Redesigning a nanobody against a VRR-NUC domain-containing protein

Our target is a VRR-NUC domain-containing protein from an Elusimicrobiota bacterium.

Target sequence: MNIEHGHQVALVNWWALEANRRGIDARTLVAIPNQGRAGGWRQARRGAYMKAEGQRAGMPDLVLFIPSQGYHGLAIELKAPSKTARLSPAQNEMMKILSGQGYVAVVAWGWEDAKDQILSYLGAAR

Starting nanobody, numbered sequentially along the chain: QVQLVESGGGLVQAGGSLRLSCAASGSIANVFRVGWYRQAPGKQRELVAAIYINGFTYYADSVKGRFTLSRDNAKNTVYLQMNSLKPEDTAVYYCNVQDVDDYWGQGTQVTVSS

Backbone model:
Amino acid sequence: MNIEHGHQVALVNWWALEANRRGIDARTLVAIPNQGRAGGWRQARRGAYMKAEGQRAGMPDLVLFIPSQGYHGLAIELKAPSKTARLSPAQNEMMKILSGQGYVAVVAWGWEDAKDQILSYLGAAR
Amino acid sequence: QVQLVESGGGLVQAGGSLRLSCAASGSIANVFRVGWYRQAPGKQRELVAAIYINGFTYYADSVKGRFTLSRDNAKNTVYLQMNSLKPEDTAVYYCNVQDVDDYWGQGTQVTVSS
Repeated sequence: MNIEHGHQVALVNWWALEANRRGIDARTLVAIPNQGRAGGWRQARRGAYMKAEGQRAGMPDLVLFIPSQGYHGLAIELKAPSKTARLSPAQNEMMKILSGQGYVAVVAWGWEDAKDQILSYLGAAR
Repeated sequence: QVQLVESGGGLVQAGGSLRLSCAASGSIANVFRVGWYRQAPGKQRELVAAIYINGFTYYADSVKGRFTLSRDNAKNTVYLQMNSLKPEDTAVYYCNVQDVDDYWGQGTQVTVSS
């Protein structure tokens, strides 16, 4: 079992409940499918095709498309809690680009950390 | 690697003030988040206050209006000004810097007596 996958599923499941309590469409937390692709496809040809369609290296795993407190949204790179995983140069660059464009960008270690950062981003009273 | 050293903890009477400092061994100007967690005995660690890279600032409800998070750009230092302290604020306070890696200080004890 992929540990990061399990954490991402847990976060998405939690958000479905939390969004419902807030009267928000749960689809506002969106996974970016540009990483972890596995398959028997010809990887080089498929990678070039997807890049031509605008796929960007280093996009965070998830984006919350809810404006809050003057920011446009929250980008989340989700890591397993083991602390052995690091951001690639492309991930670091992309997250800083997004931060410069009015998003809050974070790295979260496990789904509970990610949950706390979403709640922090949304604020206590809203 | 960034090393974080907390200072400023101690014993204080309820209603008093303390200022915690967190000195970083390297630049923290472009990290994604800096902040403070606390952990009381037998409880889970909780986020107390944080500043995100583009200026967004969070405070836990239990500390709003009493605690102020700030930073000194020239000194690579993060501060937590804690006013109107309550016994419930008693905990080990940990500085945290989140970027490519997640960095933690070793903690400083704050004890608030009645």

Every structure and binding effect here comes from computation rather than measurement.

We begin with N54->Q + F56->R, both in the binder's CDR2. Introducing them sharply decreases predicted affinity. In the starting design, our baseline, N54 hydrogen-bonds to target Y71 and the backbone of Y103, while F56 nestles among target Q69, Y71, V104, S120 and Y121. The variant cannot be placed reliably on the target. Arginine's charge may be unwelcome in that largely hydrophobic patch, though glutamine's extra length could matter too. We keep the baseline.

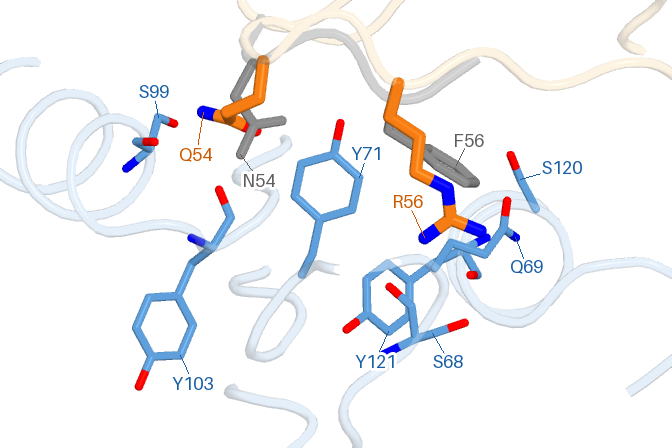
N54->Q + F56->R, laid onto the earlier pose near target Y71, Y103 and Y121, with old side chains gray, new ones orange and target residues blue. The close-ups each come from a single predicted structure, whose polar contacts are dashed; some don't hold up in repeat predictions, and the text doesn't count them.

Next comes F32->L + F56->Y. With these, the binder likely ranks above the baseline. In CDR1, the smaller leucine gives up target L87 and V107 but stays against M95 and K96 on a helix. Tyrosine keeps a ring beside target Y71, V104 and Y121, and adds hydrogen bonds to S120 and the Y121 backbone. Meanwhile, binder N54 trades target Y71 for the S99 backbone, and binder D99 gains a hydrogen bond to target N92. The new hydroxyl is an appealing explanation, but we cannot divide the credit. Both substitutions enter the baseline.

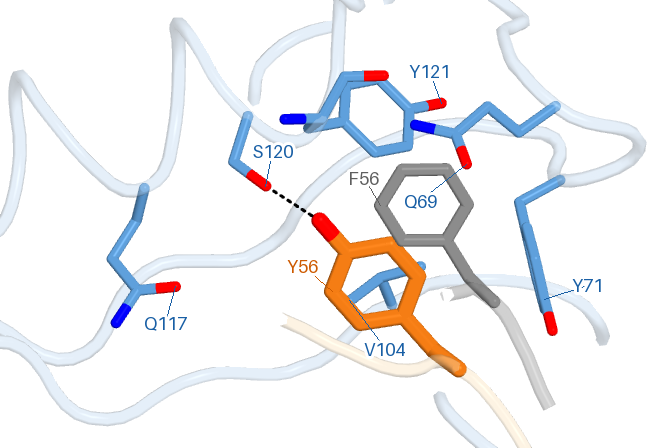
F56->Y, shown with target Y71, V104, S120 and Y121.

Bearing our next pair, Y56->W + D101->Y, the binder is predicted to bind less strongly. Tryptophan covers much the same patch but loses tyrosine's hydrogen bonds to target S120 and Y121. In CDR3, D101 forms a salt bridge with target R86, whereas the neutral tyrosine finds no lasting partner. Either polar loss could explain the result, and we keep neither change.

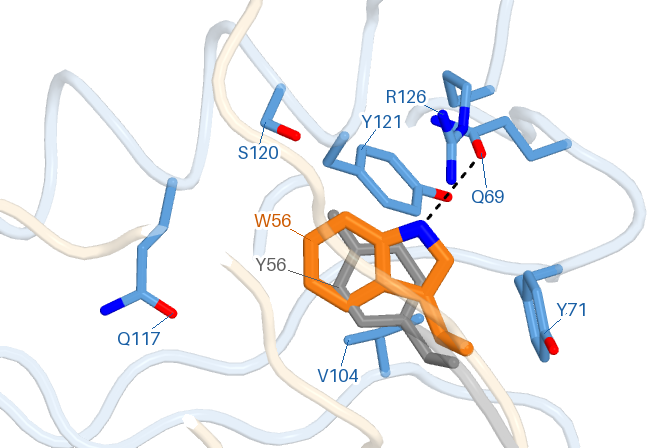
Y56->W, shown with target Y71, V104, S120 and Y121.

If we introduce L32->F + D99->G, binding is expected to weaken greatly. No dependable pose emerges. Phenylalanine was accommodated at 32 in the starting design, so suspicion falls more on glycine. It removes the aspartate's hydrogen bond to target N92 and salt bridge with K96, and may loosen CDR3. The baseline stands.

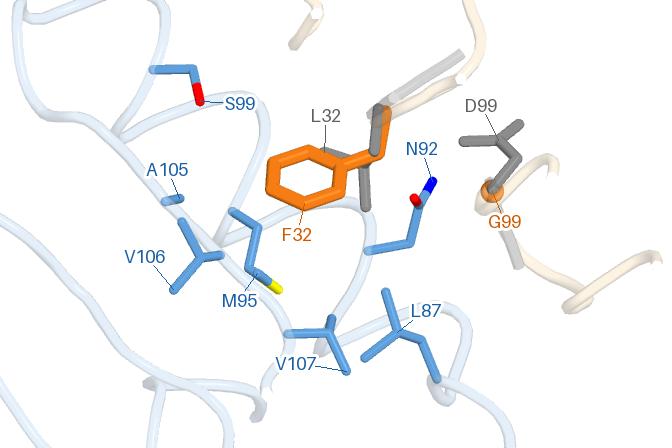
L32->F + D99->G, shown with target L87, N92, M95 and V107.

The binder with N30->F + I53->V underperforms the baseline in the prediction. Position 30, in CDR1, hydrogen-bonds to target K96 through a backbone contact that survives, and the ring finds nothing new. In CDR2, I53 rests against K96, but the shorter valine only grazes target S99. Lost cover for the lysine's hydrocarbon stem may be the cost. We set the pair aside.

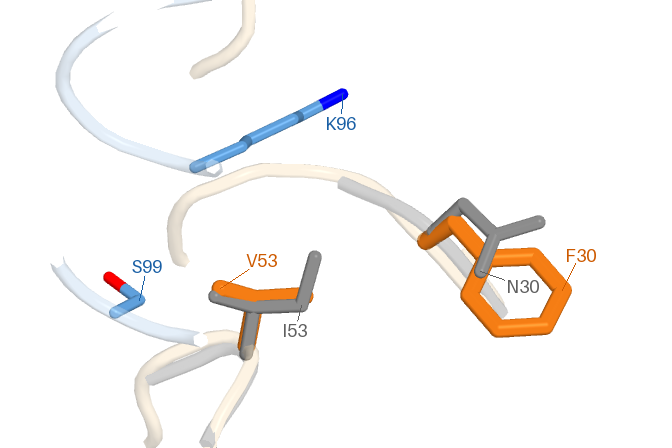
N30->F + I53->V, shown with target K96 and S99.

Introducing R33->K + D99->E increases predicted affinity. R33, in CDR1, by now only brushes target V107, and lysine makes no persistent contact. Glutamate keeps aspartate's hydrogen bond to target N92 and salt bridge with K96, perhaps reaching them more comfortably. Elsewhere, binder Y58 gains contact with target Q117, and binder R45 no longer sits near the similarly charged target K83. These shifts may help, though neither substitution is tested alone. This becomes our baseline.

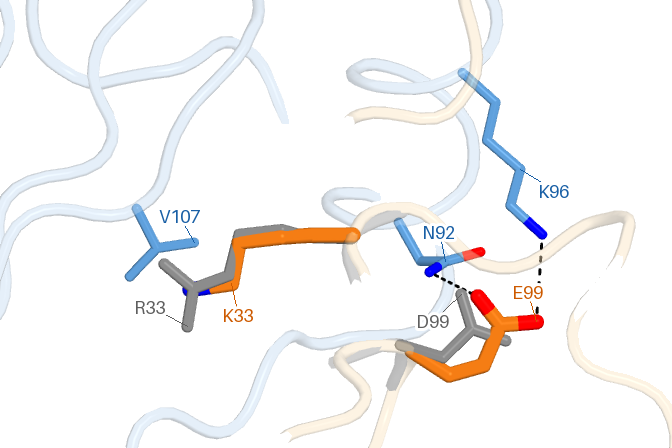
R33->K + D99->E, shown with target N92, K96 and V107.

With N54->S + Y56->M, the binder likely ranks far below the baseline. N54 hydrogen-bonds to the backbone of target S99 and Y103, and serine seems too short to do the same. Methionine still touches target Y71, V104 and Y121 but loses the hydrogen bond to the Y121 backbone. Loose contact apparently cannot replace these directed bonds, and the baseline stays.

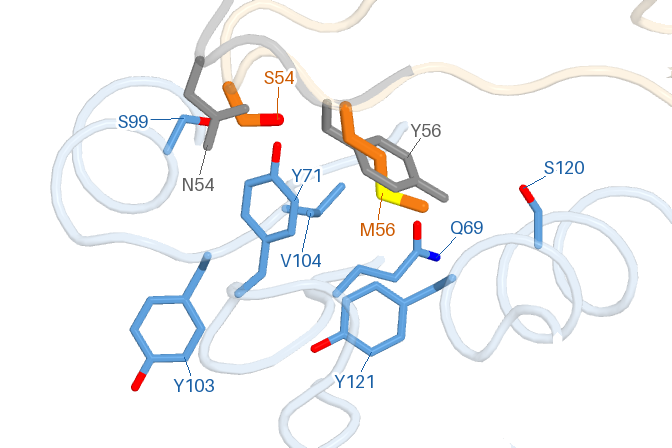
N54->S + Y56->M, shown with target Y71, S99, Y103 and Y121.

Now take I53->L + N54->Y. Bearing these, the binder is modelled as binding far less strongly. We get no trustworthy pose, so we can only reason from the old contacts. Leucine preserves the hydrophobic character that I53 offers target K96, whereas tyrosine puts a bulky ring where a small amide meets the target backbone. Crowding at 54 is plausible. Neither is retained.

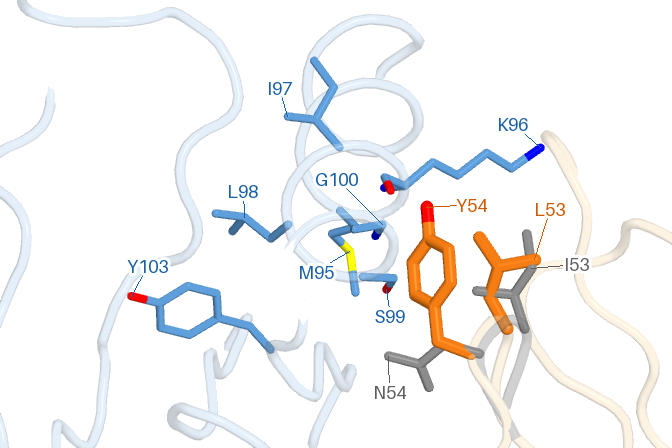
I53->L + N54->Y, laid onto the earlier pose near target K96, S99 and Y103.

If I53->N + E99->N is introduced, predicted binding falls steeply. N53 hydrogen-bonds to target S99, N99 to target N92 and K96, and binder Y37 gains contact with target W109. That sounds productive, but look at K96: it loses both the isoleucine alongside it and its negatively charged partner. Neutral hydrogen bonds seem a poor exchange, and we stay with the baseline.

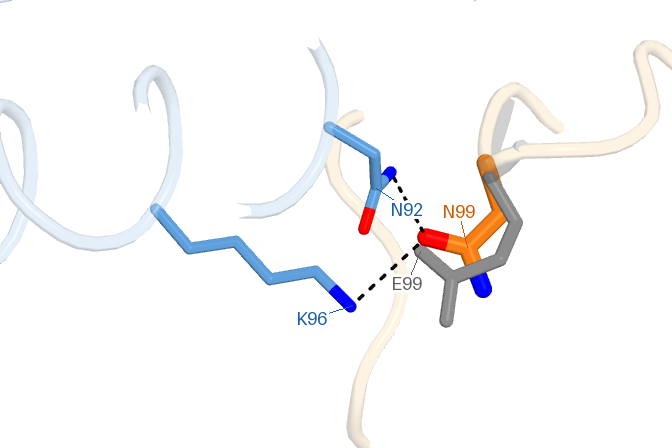
E99->N, shown with target N92 and K96.

The binder with Y56->F + Y58->E is predicted to underperform the baseline. Without the hydroxyl, residue 56 retains target Y71 and V104 but loses Y121, hydrogen bond included. Y58, also in CDR2, lies against target Q117 and S120, while glutamate offers just a hydrogen bond to S120. Both changes loosen the hold on this helix, which probably explains the decline. We carry neither forward.

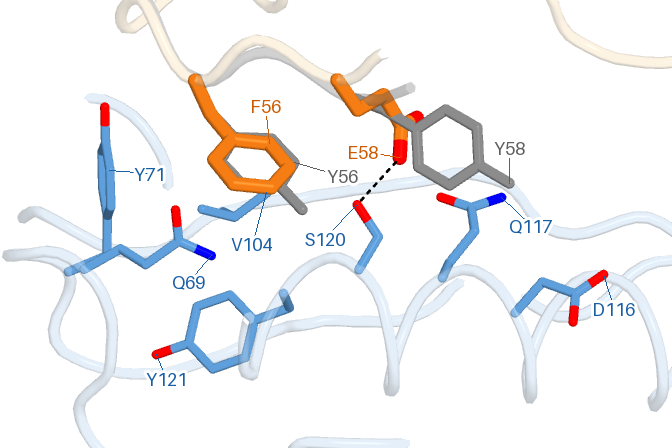
Y56->F + Y58->E, shown with target Y71, Q117, S120 and Y121.

Introducing Y52->N + E99->W greatly decreases computed affinity. The complex has no reliable arrangement. Asparagine removes the CDR2 ring that rests on V106 in a target strand, and tryptophan puts uncharged bulk where glutamate pairs with target K96. Either could be responsible. The baseline is unchanged.

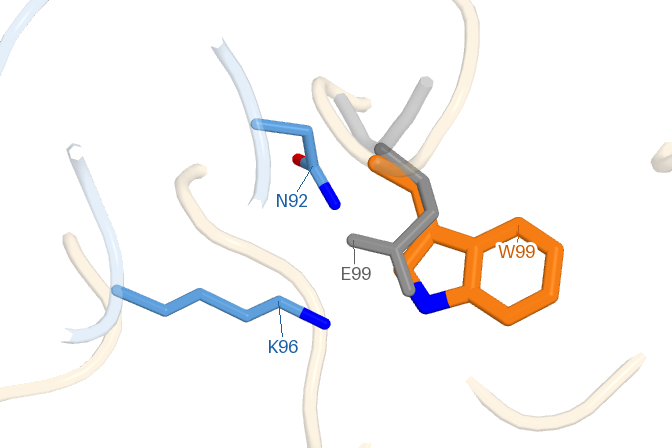
E99->W, shown with target N92 and K96.

With N30->W + Q98->M, the binder likely ranks well below the baseline. Again the pose is uncertain. N30 has its backbone contact with target K96, and Q98, in CDR3, leans on target V107. Methionine would seem a reasonable neighbor for valine, and a ring at 30 has been accommodated before, so the contacts do not explain so large a drop. We leave both behind.

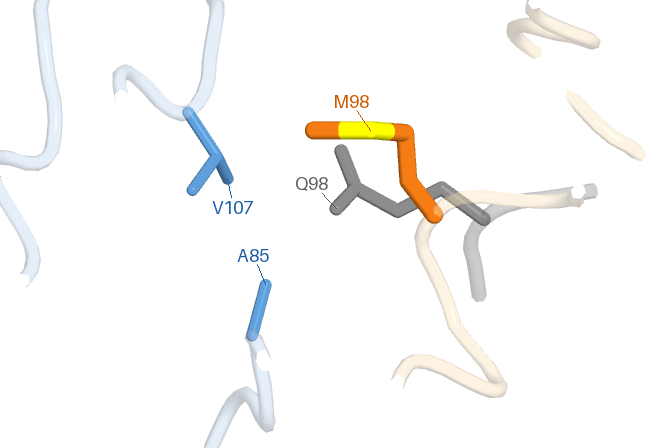
Q98->M, laid onto the earlier pose near target A85 and V107.

Bearing Y52->F + Y56->H, the binder is expected to bind much less strongly. Phenylalanine keeps the contact with target V106, but the smaller histidine loses Y121. Binder N54 also loses its bond to the target S99 backbone, and a new contact between binder D102 and target W109 does not appear to compensate. The losses point toward 56, although the hydroxyl at 52 might matter too. We keep both tyrosines.

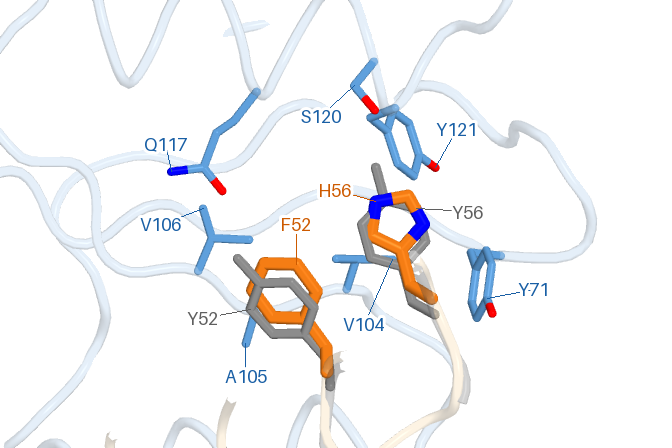
Y52->F + Y56->H, shown with target Y71, V104, V106 and Y121.

If we introduce L32->W + D102->T, modelled binding weakens severely. No convincing complex forms. L32 now fits against target N92, M95 and K96, while D102, in CDR3, only skims target W109. Tryptophan may be too large for that spot on the helix, though an indirect role for the aspartate remains possible. The baseline holds.

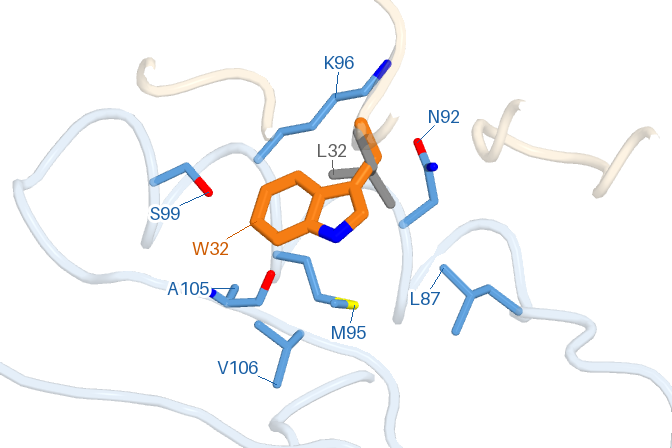
L32->W, laid onto the earlier pose near target N92, M95 and K96.

The binder with L32->K + Y56->N falls far short of the baseline in predicted binding. Its position on the target is unresolved. Lysine would bring a positive charge beside target M95 and K96, and asparagine removes the ring that meets target Y71, V104 and Y121. Both hydrophobic contacts are probably compromised, so we drop the pair.

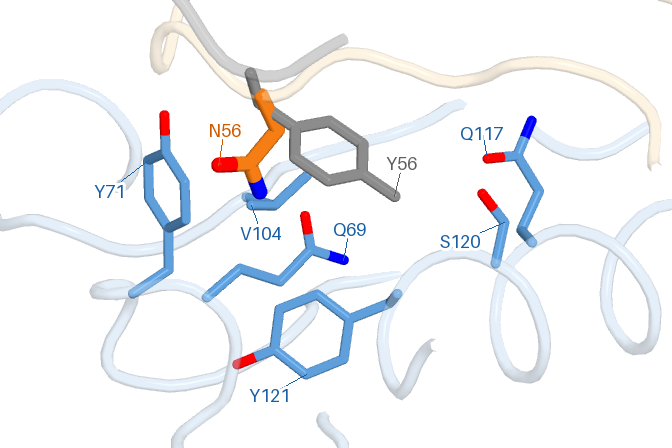
Y56->N, laid onto the earlier pose near target Y71, V104 and Y121.

Introducing I53->L + Y56->W decreases predicted affinity. Leucine keeps target K96 and also reaches S99, suggesting that N54->Y was the greater problem in the earlier step with this leucine. Tryptophan again misses the hydrogen bond to the target Y121 backbone, and binder N54 shifts from target S99 toward Y71. A larger ring seems no replacement for tyrosine's hydroxyl. We retain the baseline.

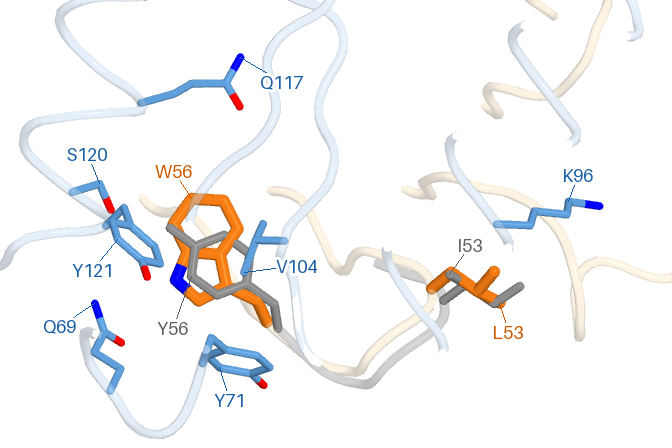
I53->L + Y56->W, shown with target Y71, K96, V104 and Y121.

Our best design overall therefore carries F32->L + R33->K + F56->Y + D99->E. It is predicted to bind far better than the starting nanobody, with moderate confidence in the modelled interface.

Final sequence: QVQLVESGGGLVQAGGSLRLSCAASGSIANVLKVGWYRQAPGKQRELVAAIYINGYTYYADSVKGRFTLSRDNAKNTVYLQMNSLKPEDTAVYYCNVQEVDDYWGQGTQVTVSS

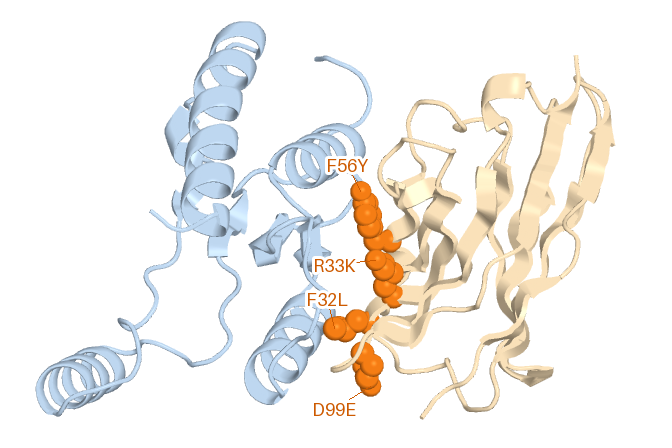
The whole final complex, with the target pale blue, the binder pale orange and side chains that differ from the start as orange spheres.

So what does this target want? Because the substitutions came in pairs, each preference is an inference. Around target N92, M95 and K96, the predictions favor medium-sized hydrophobic side chains, leucine at binder position 32 and isoleucine at 53, with an acid at 99, glutamate in our best design. At target Y71, V104 and Y121, they favor tyrosine at 56, which combines a ring with a hydrogen bond to the Y121 backbone. Between those patches, they favor asparagine at 54 to meet the backbone of target S99 and Y103.

The best model also keeps binder Y52 against target V106, Y58 against Q117 and S120, Q98 against V107, and D101 paired with R86. The predictions argue against removing the acid at 99, putting tryptophan or lysine at 32, making 53 shorter or polar, resizing 54, and exchanging the tyrosine at 56 for any of the alternatives tried.